# Nanobody variants against a DUF59 domain-containing protein

The target is a DUF59 domain-containing protein from a Geodermatophilaceae bacterium.

Target sequence: MTKPATLDEARNAKPALLAALAGDARVNGVGLGYDPAAGYLLKVNVTVPEAADVVPAVVAGVPVRTEVVGTIRPQ

Starting nanobody, numbered sequentially along the chain: EVQLQASGGGLVQAGGSLRLSCAASGSDFEVFLMAWYRQSPGKERELVAKSFDRVTRYADSVKGRFTISNDAAKNTVDLQMNSLKPEDTAVYYCNAIAFIISGGSKTEVDVWGQGTQVTVSS

Predicted starting complex, target first:
């Protein structure tokens, strides 16, 4: 497993992730997060689950997590 | 320092094909994203295609006709342009987002190639 990412590493990776996701209306935003096992990370809020397919899992060694916001999925 | 060198433009009749190529060079860098943009006279520069983390995205106007592909070992990205239309006439620019590795740190750079003219005659 990789070592935990620092706050500065996450801040420095954010602009690249924003550039990758630019122009996709399903992406609501990108923020910073923290997880004890992973360290600092980037969080991407998307409007639909399918948008997770275009979100990188890692940027510059910084983990990226995707969250679906606002839609309740029917069963 | 990272530099981009683009090639492959030219004049072609409508319905024809062209392949553009772009190579990144420098020392101690890692490419994250490579893209092609274009600019027609009197218009703003627009994204044509981008590639990152095995994901590709295309402008609606080129979907099904253009294909972006990369070769990570050579740090190259190509744009295969098929079924060309006069509306595709533009200067095409290669763009990369890379991280320069220096002293254990990564610094993001946003670099651009010199542009190559594509002209599609009717």
């Amino acid at each position: 497993m990789t070592k935990p990412a620092t706050l500065d590493e996450a801040r420095n990776a954010k602009p690249a992730l924003l550039a990758a996701l630019a122009g996709d209306a399903r992406v609501n935003g990108v923020g910073l997060g923290y997880d004890p096992a992973a360290g600092y990370l980037l969080k991407v809020n998307v409007t639909v689950p399918e948008a997770a397919d275009v979100v990188p899992a890692v940027v510059a060694g910084v983990p990226v997590r995707t969250e679906v916001v606002g839609t309740i999925r029917p069963q | 320092e990272v530099q981009l060198q683009a090639s492959g433009g030219g004049l072609v009749q409508a319905g024809g094909s062209l392949r553009l190529s772009c190579a990144a060079s420098g020392s101690d860098f890692e490419v994250f994203l490579m893209a092609w943009y274009r600019q027609s006279p009197g218009k703003e520069r627009e994204l044509v295609a981008k590639s990152f983390d095995r994901v590709t995205r295309y402008a609606d106007s080129v979907k099904g006709r253009f294909t972006i592909s990369n070769d990570a070992a050579k740090n190259t990205v190509d744009l295969q342009m098929n079924s060309l239309k006069p509306e595709d006439t533009a200067v095409y620019y290669c763009n990369a987002i890379a991280f320069i590795i220096s002293g254990g740190s990564k610094t993001e750079v946003d670099v651009w190639g010199q542009g190559t003219q594509v002209t599609v005659s009717s």

Every structure and outcome here is a model prediction, not an experimental result.

## L33->F + D53->S + R57->Q

Binder L33 touches target A20, and binder D53 touches target P56. Binder R57 hydrogen-bonds to the backbone of target A22 and G23 and rests against D24. In predicted binding, this variant greatly underperforms the running best, still the starting design. No reliable pose emerges. Shorter, neutral glutamine may be unable to replace arginine beside that acidic loop.

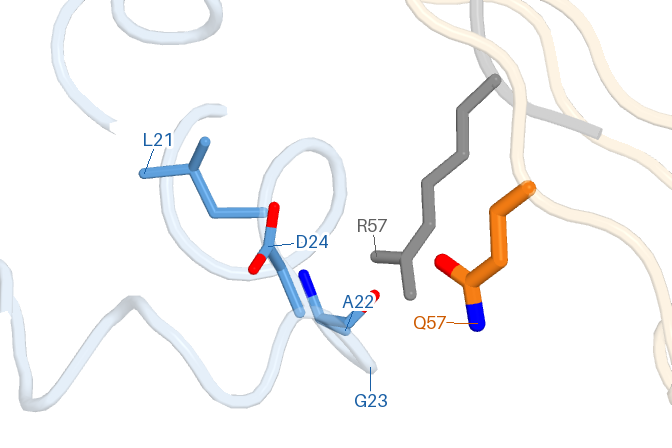
R57->Q near target A22, G23 and D24, with the old side chain gray, the new one orange and target residues blue. Here and below, any dashes link polar atoms that lie close in one sampled model; the discussion ignores those that don't recur across predictions.

## F32->L + L33->I + E108->M

Binder F32 spans target A16, A20, P56 and V59, while L33 meets A20. Binder E108 touches target P15 and A16 and hydrogen-bonds to the A16 backbone. When these changes are modeled, the complex is strongly destabilized. The binder's placement becomes uncertain, perhaps because leucine covers less of the nonpolar patch than a phenyl ring.

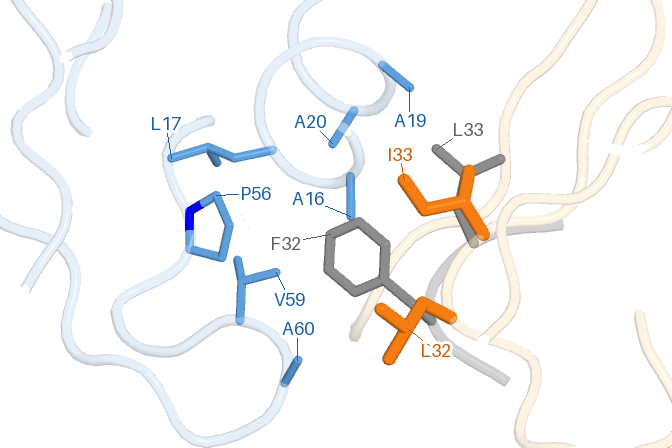
F32->L and L33->I near target A16, A20, P56 and V59.

## K50->H + F52->L + D53->N

Binder K50 hydrogen-bonds to the backbone of target A19, A20 and A22. Binder F52 covers target A20 and P56, and binder D53 also meets P56. If these changes were made, binding would probably be severely compromised. No dependable complex is found. Histidine may lack the reach and steady charge that suit lysine to the carbonyls at a helix end.

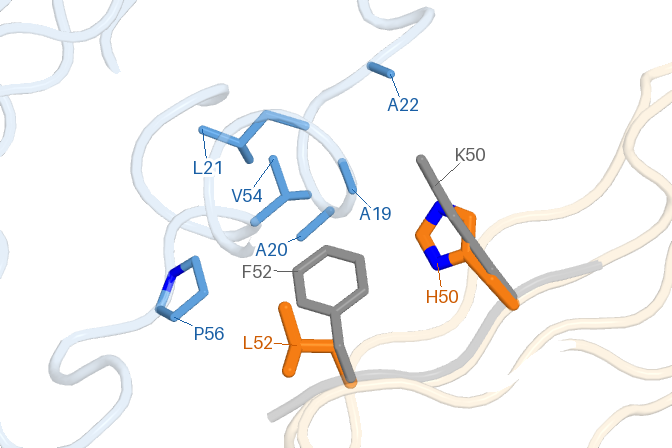
K50->H and F52->L overlaid on the earlier pose, near target A19, A20, A22 and P56.

## L33->F + D53->N + F99->Y

Binder L33 and D53 touch target A20 and P56 respectively, and CDR3 residue F99 lies against target A16, V59 and A60. Applied to the running best, these changes heavily disfavor predicted binding. The pose is unresolved, though crowding at 33 or a hydroxyl in nonpolar surroundings at 99 could be responsible.

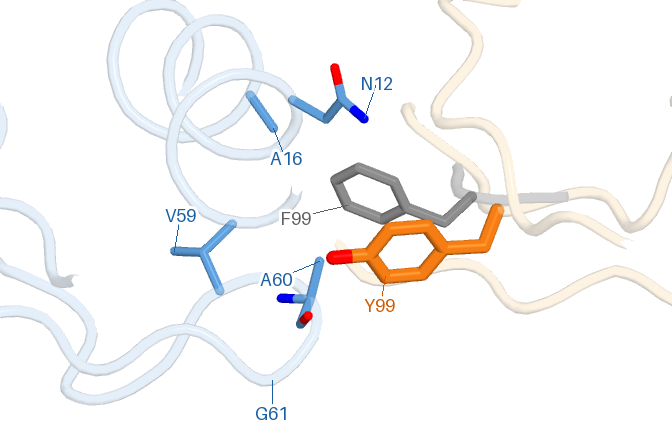
F99->Y overlaid on the earlier pose, near target A16, V59 and A60.

## V55->T + K106->A + E108->P

Binder V55 contacts target V54, and binder K106 contacts target A60. Binder E108 sits on target P15 and A16, hydrogen-bonding to the latter's backbone. This variant's predicted binding outperforms the running best, and all three changes are carried forward.

Binder T55 keeps the contact with target V54. Both CDR3 positions now engage target N12, A106 through a backbone hydrogen bond and P108 through packing. Proline may steady the loop, and threonine adds a hydroxyl while keeping valine's shape, but their contributions cannot be separated.

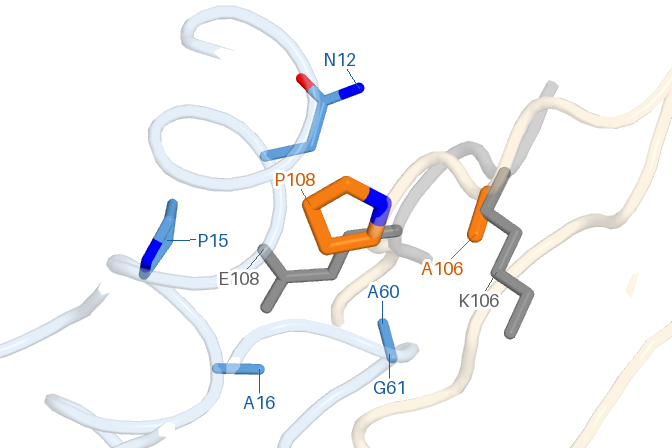
E108->P and K106->A near target N12, P15, A16 and A60.

## L33->W + T55->L + A106->N

Binder L33 meets target A20, binder T55 meets target V54, and the binder's A106 backbone bonds to target N12. Modeling these changes sharply destabilizes the complex. No trustworthy pose remains. Every replacement is larger, and tryptophan in particular may not fit against the target helix.

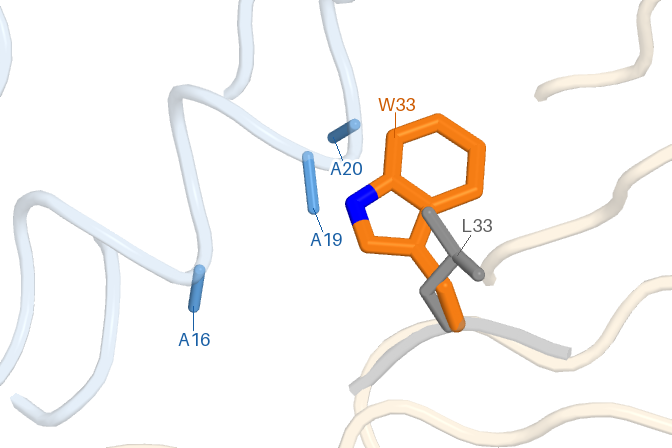
L33->W overlaid on the earlier pose, near target A16, A19 and A20.

## D53->S + T55->S + R57->L

In CDR2, binder D53 and T55 touch target P56 and V54 respectively. Binder R57 bonds to the backbone of target A22 and G23 and contacts G23 and D24. With these changes, binding would probably be much weaker.

Binder S53 only grazes target P56, while S55 keeps target V54 and hydrogen-bonds to its backbone. Binder L57 retains only the packing against target G23. Leucine has neither side-chain donors nor charge, and the new serine bond apparently cannot offset the combined losses.

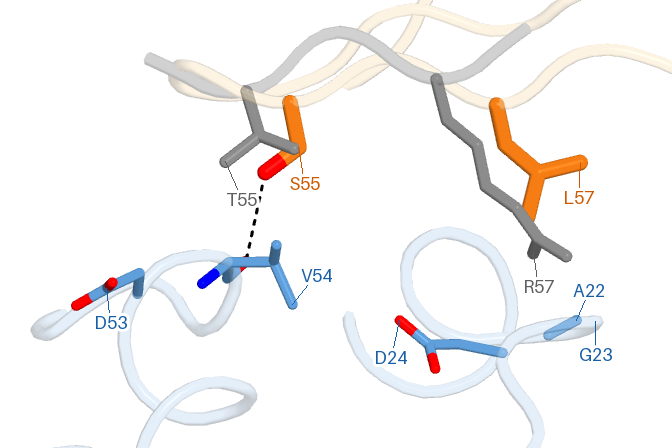
R57->L and T55->S near target A22, G23, D24 and V54.

## T55->Y + R57->K + P108->N

Binder T55 rests on target V54, binder R57 grips the target's A22 to D24 loop, and binder P108 lies on target N12. Applied together, these changes strongly disfavor modeled binding. The binder finds no convincing position. Lysine preserves charge but lacks arginine's broad array of donors, and tyrosine may be too bulky.

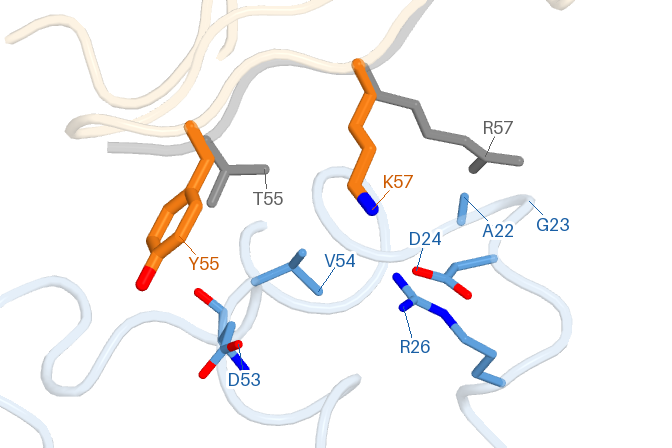
R57->K and T55->Y overlaid on the earlier pose, near target A22, G23, D24 and V54.

## F52->L + R57->Q + F99->N

Binder F52 now covers target A20, L21 and P56, and binder F99 covers target A13, A16, V59 and A60. Binder R57 holds the target's A22 to D24 loop. The variant falls far short of the running best in predicted binding. Its pose is uncertain, plausibly because two nonpolar rings and a charged anchor disappear together.

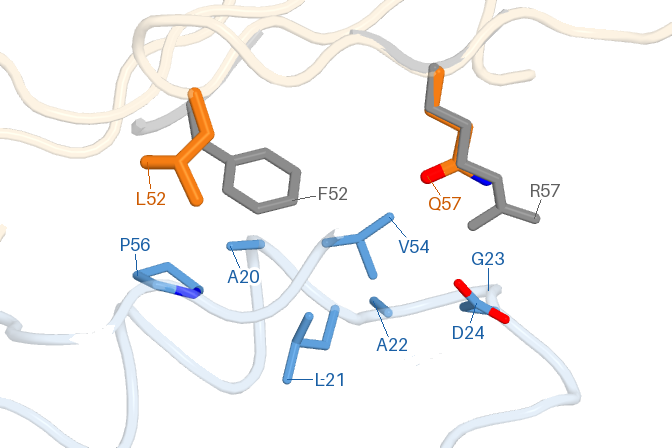
F52->L and R57->Q overlaid on the earlier pose, near target A20, G23, D24 and P56.

## D53->N + I97->Y + F99->L

Binder D53 touches target P56, while binder I97 and F99 share target A16. When these changes are modeled, the complex is greatly destabilized. No credible arrangement appears. Tyrosine may crowd the helix while leucine underfills the space left by phenylalanine.

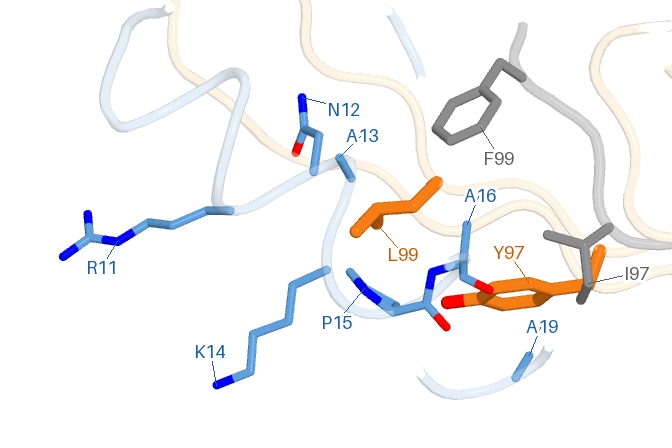
F99->L and I97->Y overlaid on the earlier pose, near target A13, P15 and A16.

## F32->Y + L33->K + F99->Y

Binder F32 and F99 both bridge target A16 and V59, and binder L33 adjoins target A20. If made, these changes would probably impair binding severely. The model settles on no clear pose. Each adds polarity against a nonpolar surface, where shedding water is likely to be costly.

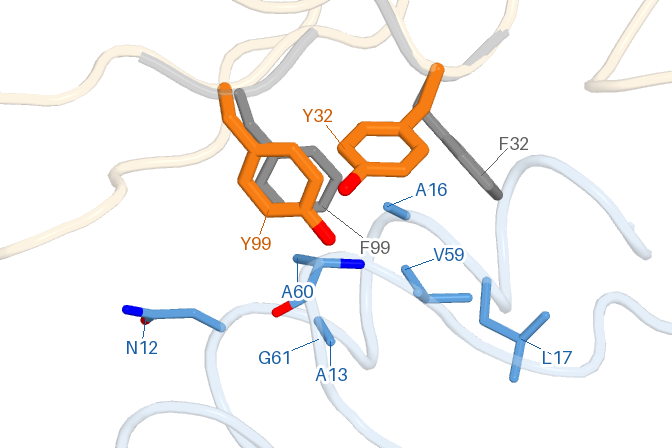
F32->Y and F99->Y overlaid on the earlier pose, near target A13, A16, V59 and A60.

## F32->A + L33->V + P108->S

Binder F32 and L33 converge on target A20, and binder P108 touches target N12. On the running best, these changes weigh heavily against predicted binding. The interface is left undefined. Smaller CDR1 side chains probably leave gaps that the target's short alanines cannot fill.

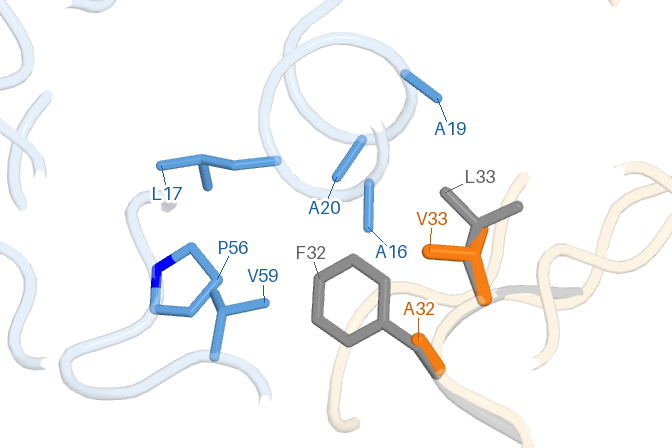
F32->A and L33->V near target A16, A20, P56 and V59.

## I97->Y + F99->V + P108->H

Binder I97 meets target A16, binder F99 reaches from target A13 to A60, and binder P108 meets target N12. This variant's computed binding greatly underperforms the running best. Without a reliable pose the cause is unclear, although valine seems too short to span the helix and neighboring loop.

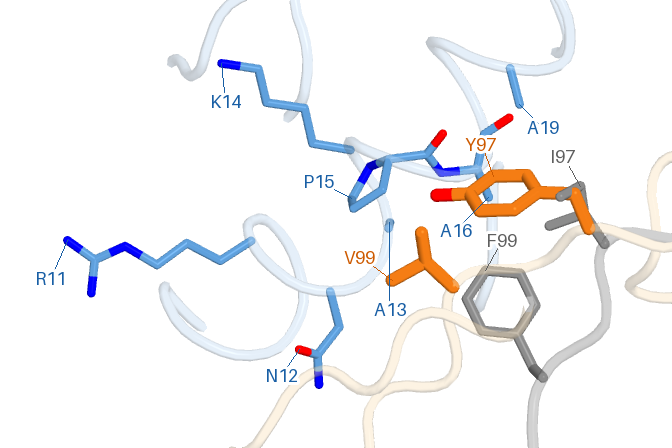
F99->V and I97->Y overlaid on the earlier pose, near target N12, A13 and A16.

## T55->A + F99->G + P108->F

Binder T55 and P108 contact target V54 and N12 respectively, and binder F99 covers the patch around target A16 and V59. In the model, these changes badly destabilize the complex. No firm placement results. Glycine removes the ring and, together with the loss of proline, may loosen CDR3.

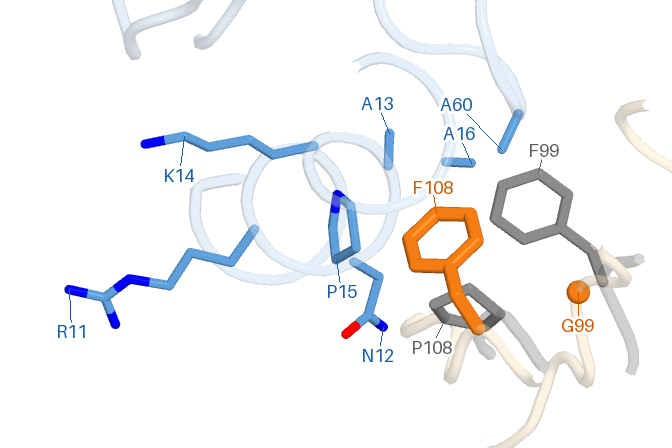
F99->G and P108->F overlaid on the earlier pose, near target N12, A13, A16 and A60.

## D28->S + G104->S + D110->N

Binder D28 in CDR1 and G104 and D110 in CDR3 make no lasting contact with the target. If these changes were made, binding would probably be improved, and they join the running best.

Binder S104 brushes target K3 and E9, while the other two still form no steady contact. This hardly explains the gain. Removing two negative charges may help against a somewhat acidic target, or replacing glycine may restrain the loop.

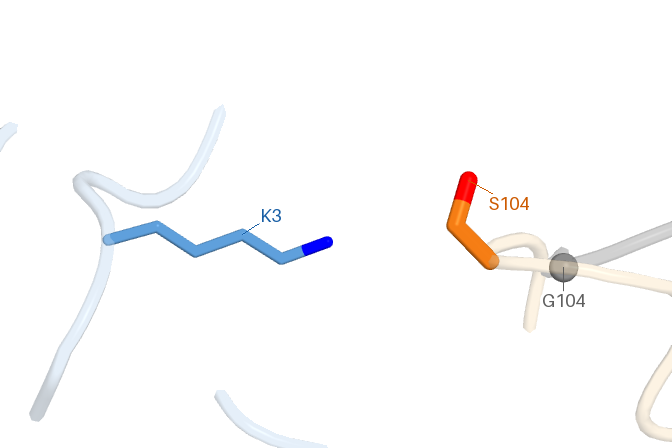
G104->S near target K3.

## F32->W + K50->Y + F52->I

Binder F32 now touches target L17 alongside A16, A20, P56 and V59. Binder K50 bonds to the target backbone at A19, A20 and A22, and binder F52 covers target A20, L21 and P56. Applied to the running best, these changes strongly disfavor predicted binding. The pose cannot be established. Both rings give way to different shapes, and tyrosine is unlikely to reproduce lysine's hydrogen bonds.

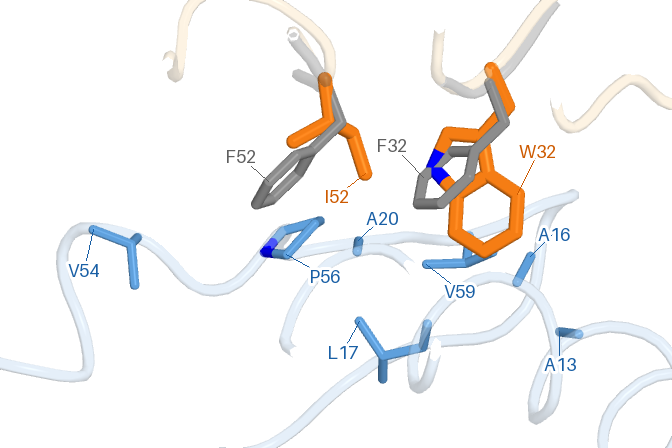
F32->W and F52->I overlaid on the earlier pose, near target A16, L17, A20 and P56.

## T56->R + A98->V + I100->L

Binder T56, A98 and I100 sit next to contacting residues but do not steadily touch the target themselves. The variant outperforms the running best in predicted binding, so these changes are kept.

The replacements make no steady contact either. Binder T55 gains a hydrogen bond to the backbone of target V54, while binder R57 loses a salt bridge with target D24. The benefit may be indirect, arising from loop shape or added positive charge.

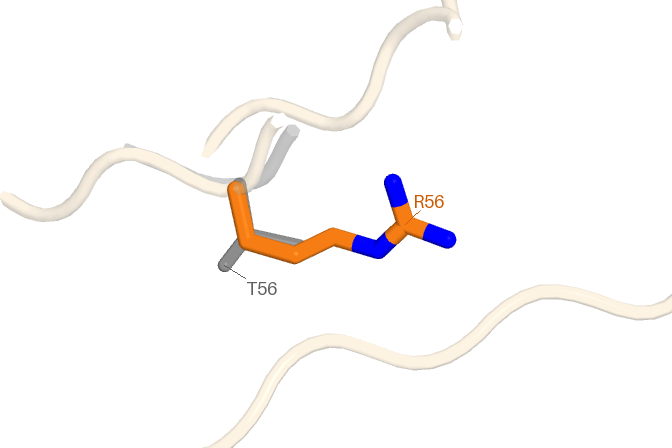
T56->R, with no target residue close enough to be drawn.

## S28->N + D53->G + P108->M

Binder S28 has no steady partner, binder D53 touches target P56, and binder P108 touches target N12. When these changes are modeled, the complex is much less stable.

Binder N28 remains unengaged, and G53 loses target P56. Binder M108 lies on target P15 and A16 instead of N12, and binder F52 loses target L21. Introducing glycine and removing proline may relax both loops enough to disturb their packing.

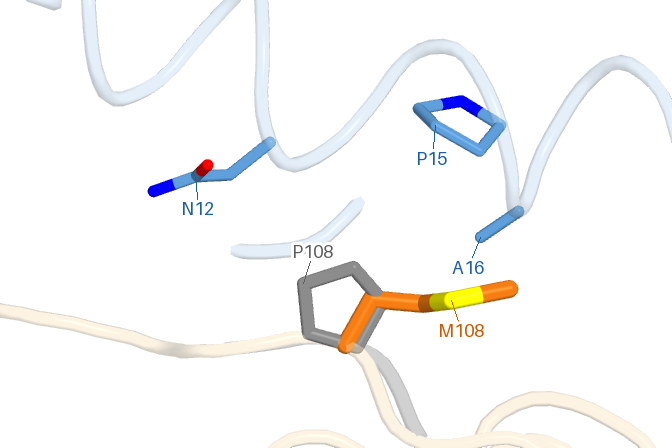
P108->M near target N12, P15 and A16.

## F32->Y + F99->H + P108->N

Binder F32 and F99 cover the nonpolar patch around target A16 and V59, with binder P108 against target N12. These changes would probably compromise binding severely. No well-defined complex forms in the model, suggesting that polar rings are poor substitutes here, though the lost proline may also matter.

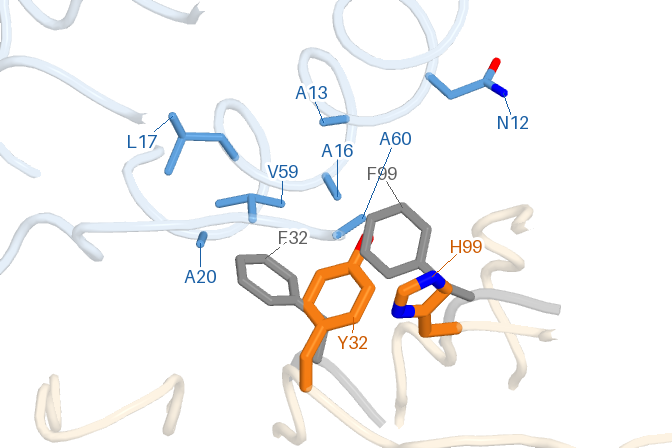
F32->Y and F99->H overlaid on the earlier pose, near target A13, A16, A20 and V59.

## The overall best design

The best design carries D28->S + V55->T + T56->R + A98->V + I100->L + G104->S + K106->A + E108->P + D110->N. Its interface is modeled with confidence, and its predicted binding is far better than the starting design's.

Final sequence: EVQLQASGGGLVQAGGSLRLSCAASGSSFEVFLMAWYRQSPGKERELVAKSFDRTRRYADSVKGRFTISNDAAKNTVDLQMNSLKPEDTAVYYCNAIVFLISGSSATPVNVWGQGTQVTVSS

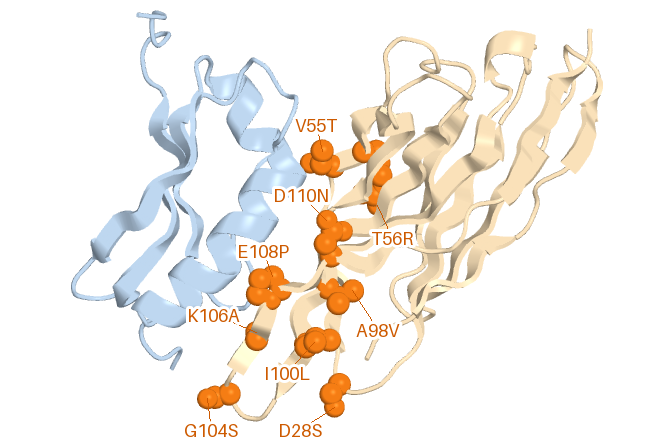
The whole final complex, with the target pale blue, the binder pale orange and side chains that differ from the start as orange spheres.

## What this target wants from a binder

The predictions favor nonpolar coverage of the target's alanine-rich helix and its P56 to A60 loop. Phenylalanines at binder positions 32, 52 and 99 provide it, supported by medium-sized aliphatic L33 and I97. Long, positive donors at binder K50 and R57 suit the exposed target backbone at A19, A20, A22 and G23.

At the edges, the favored design keeps binder D53 against target P56, compact, hydroxyl-bearing T55 against target V54, and A106 and P108 against target N12. Further predicted gains come from largely noncontacting loop positions, with changes that also make the binder less negative.

The predictions argue against shrinking, enlarging or adding polarity to the central nonpolar side chains, replacing either positive anchor, or giving up P108. Because every variant combines several changes, these preferences describe a pattern and do not establish the effect of any single substitution.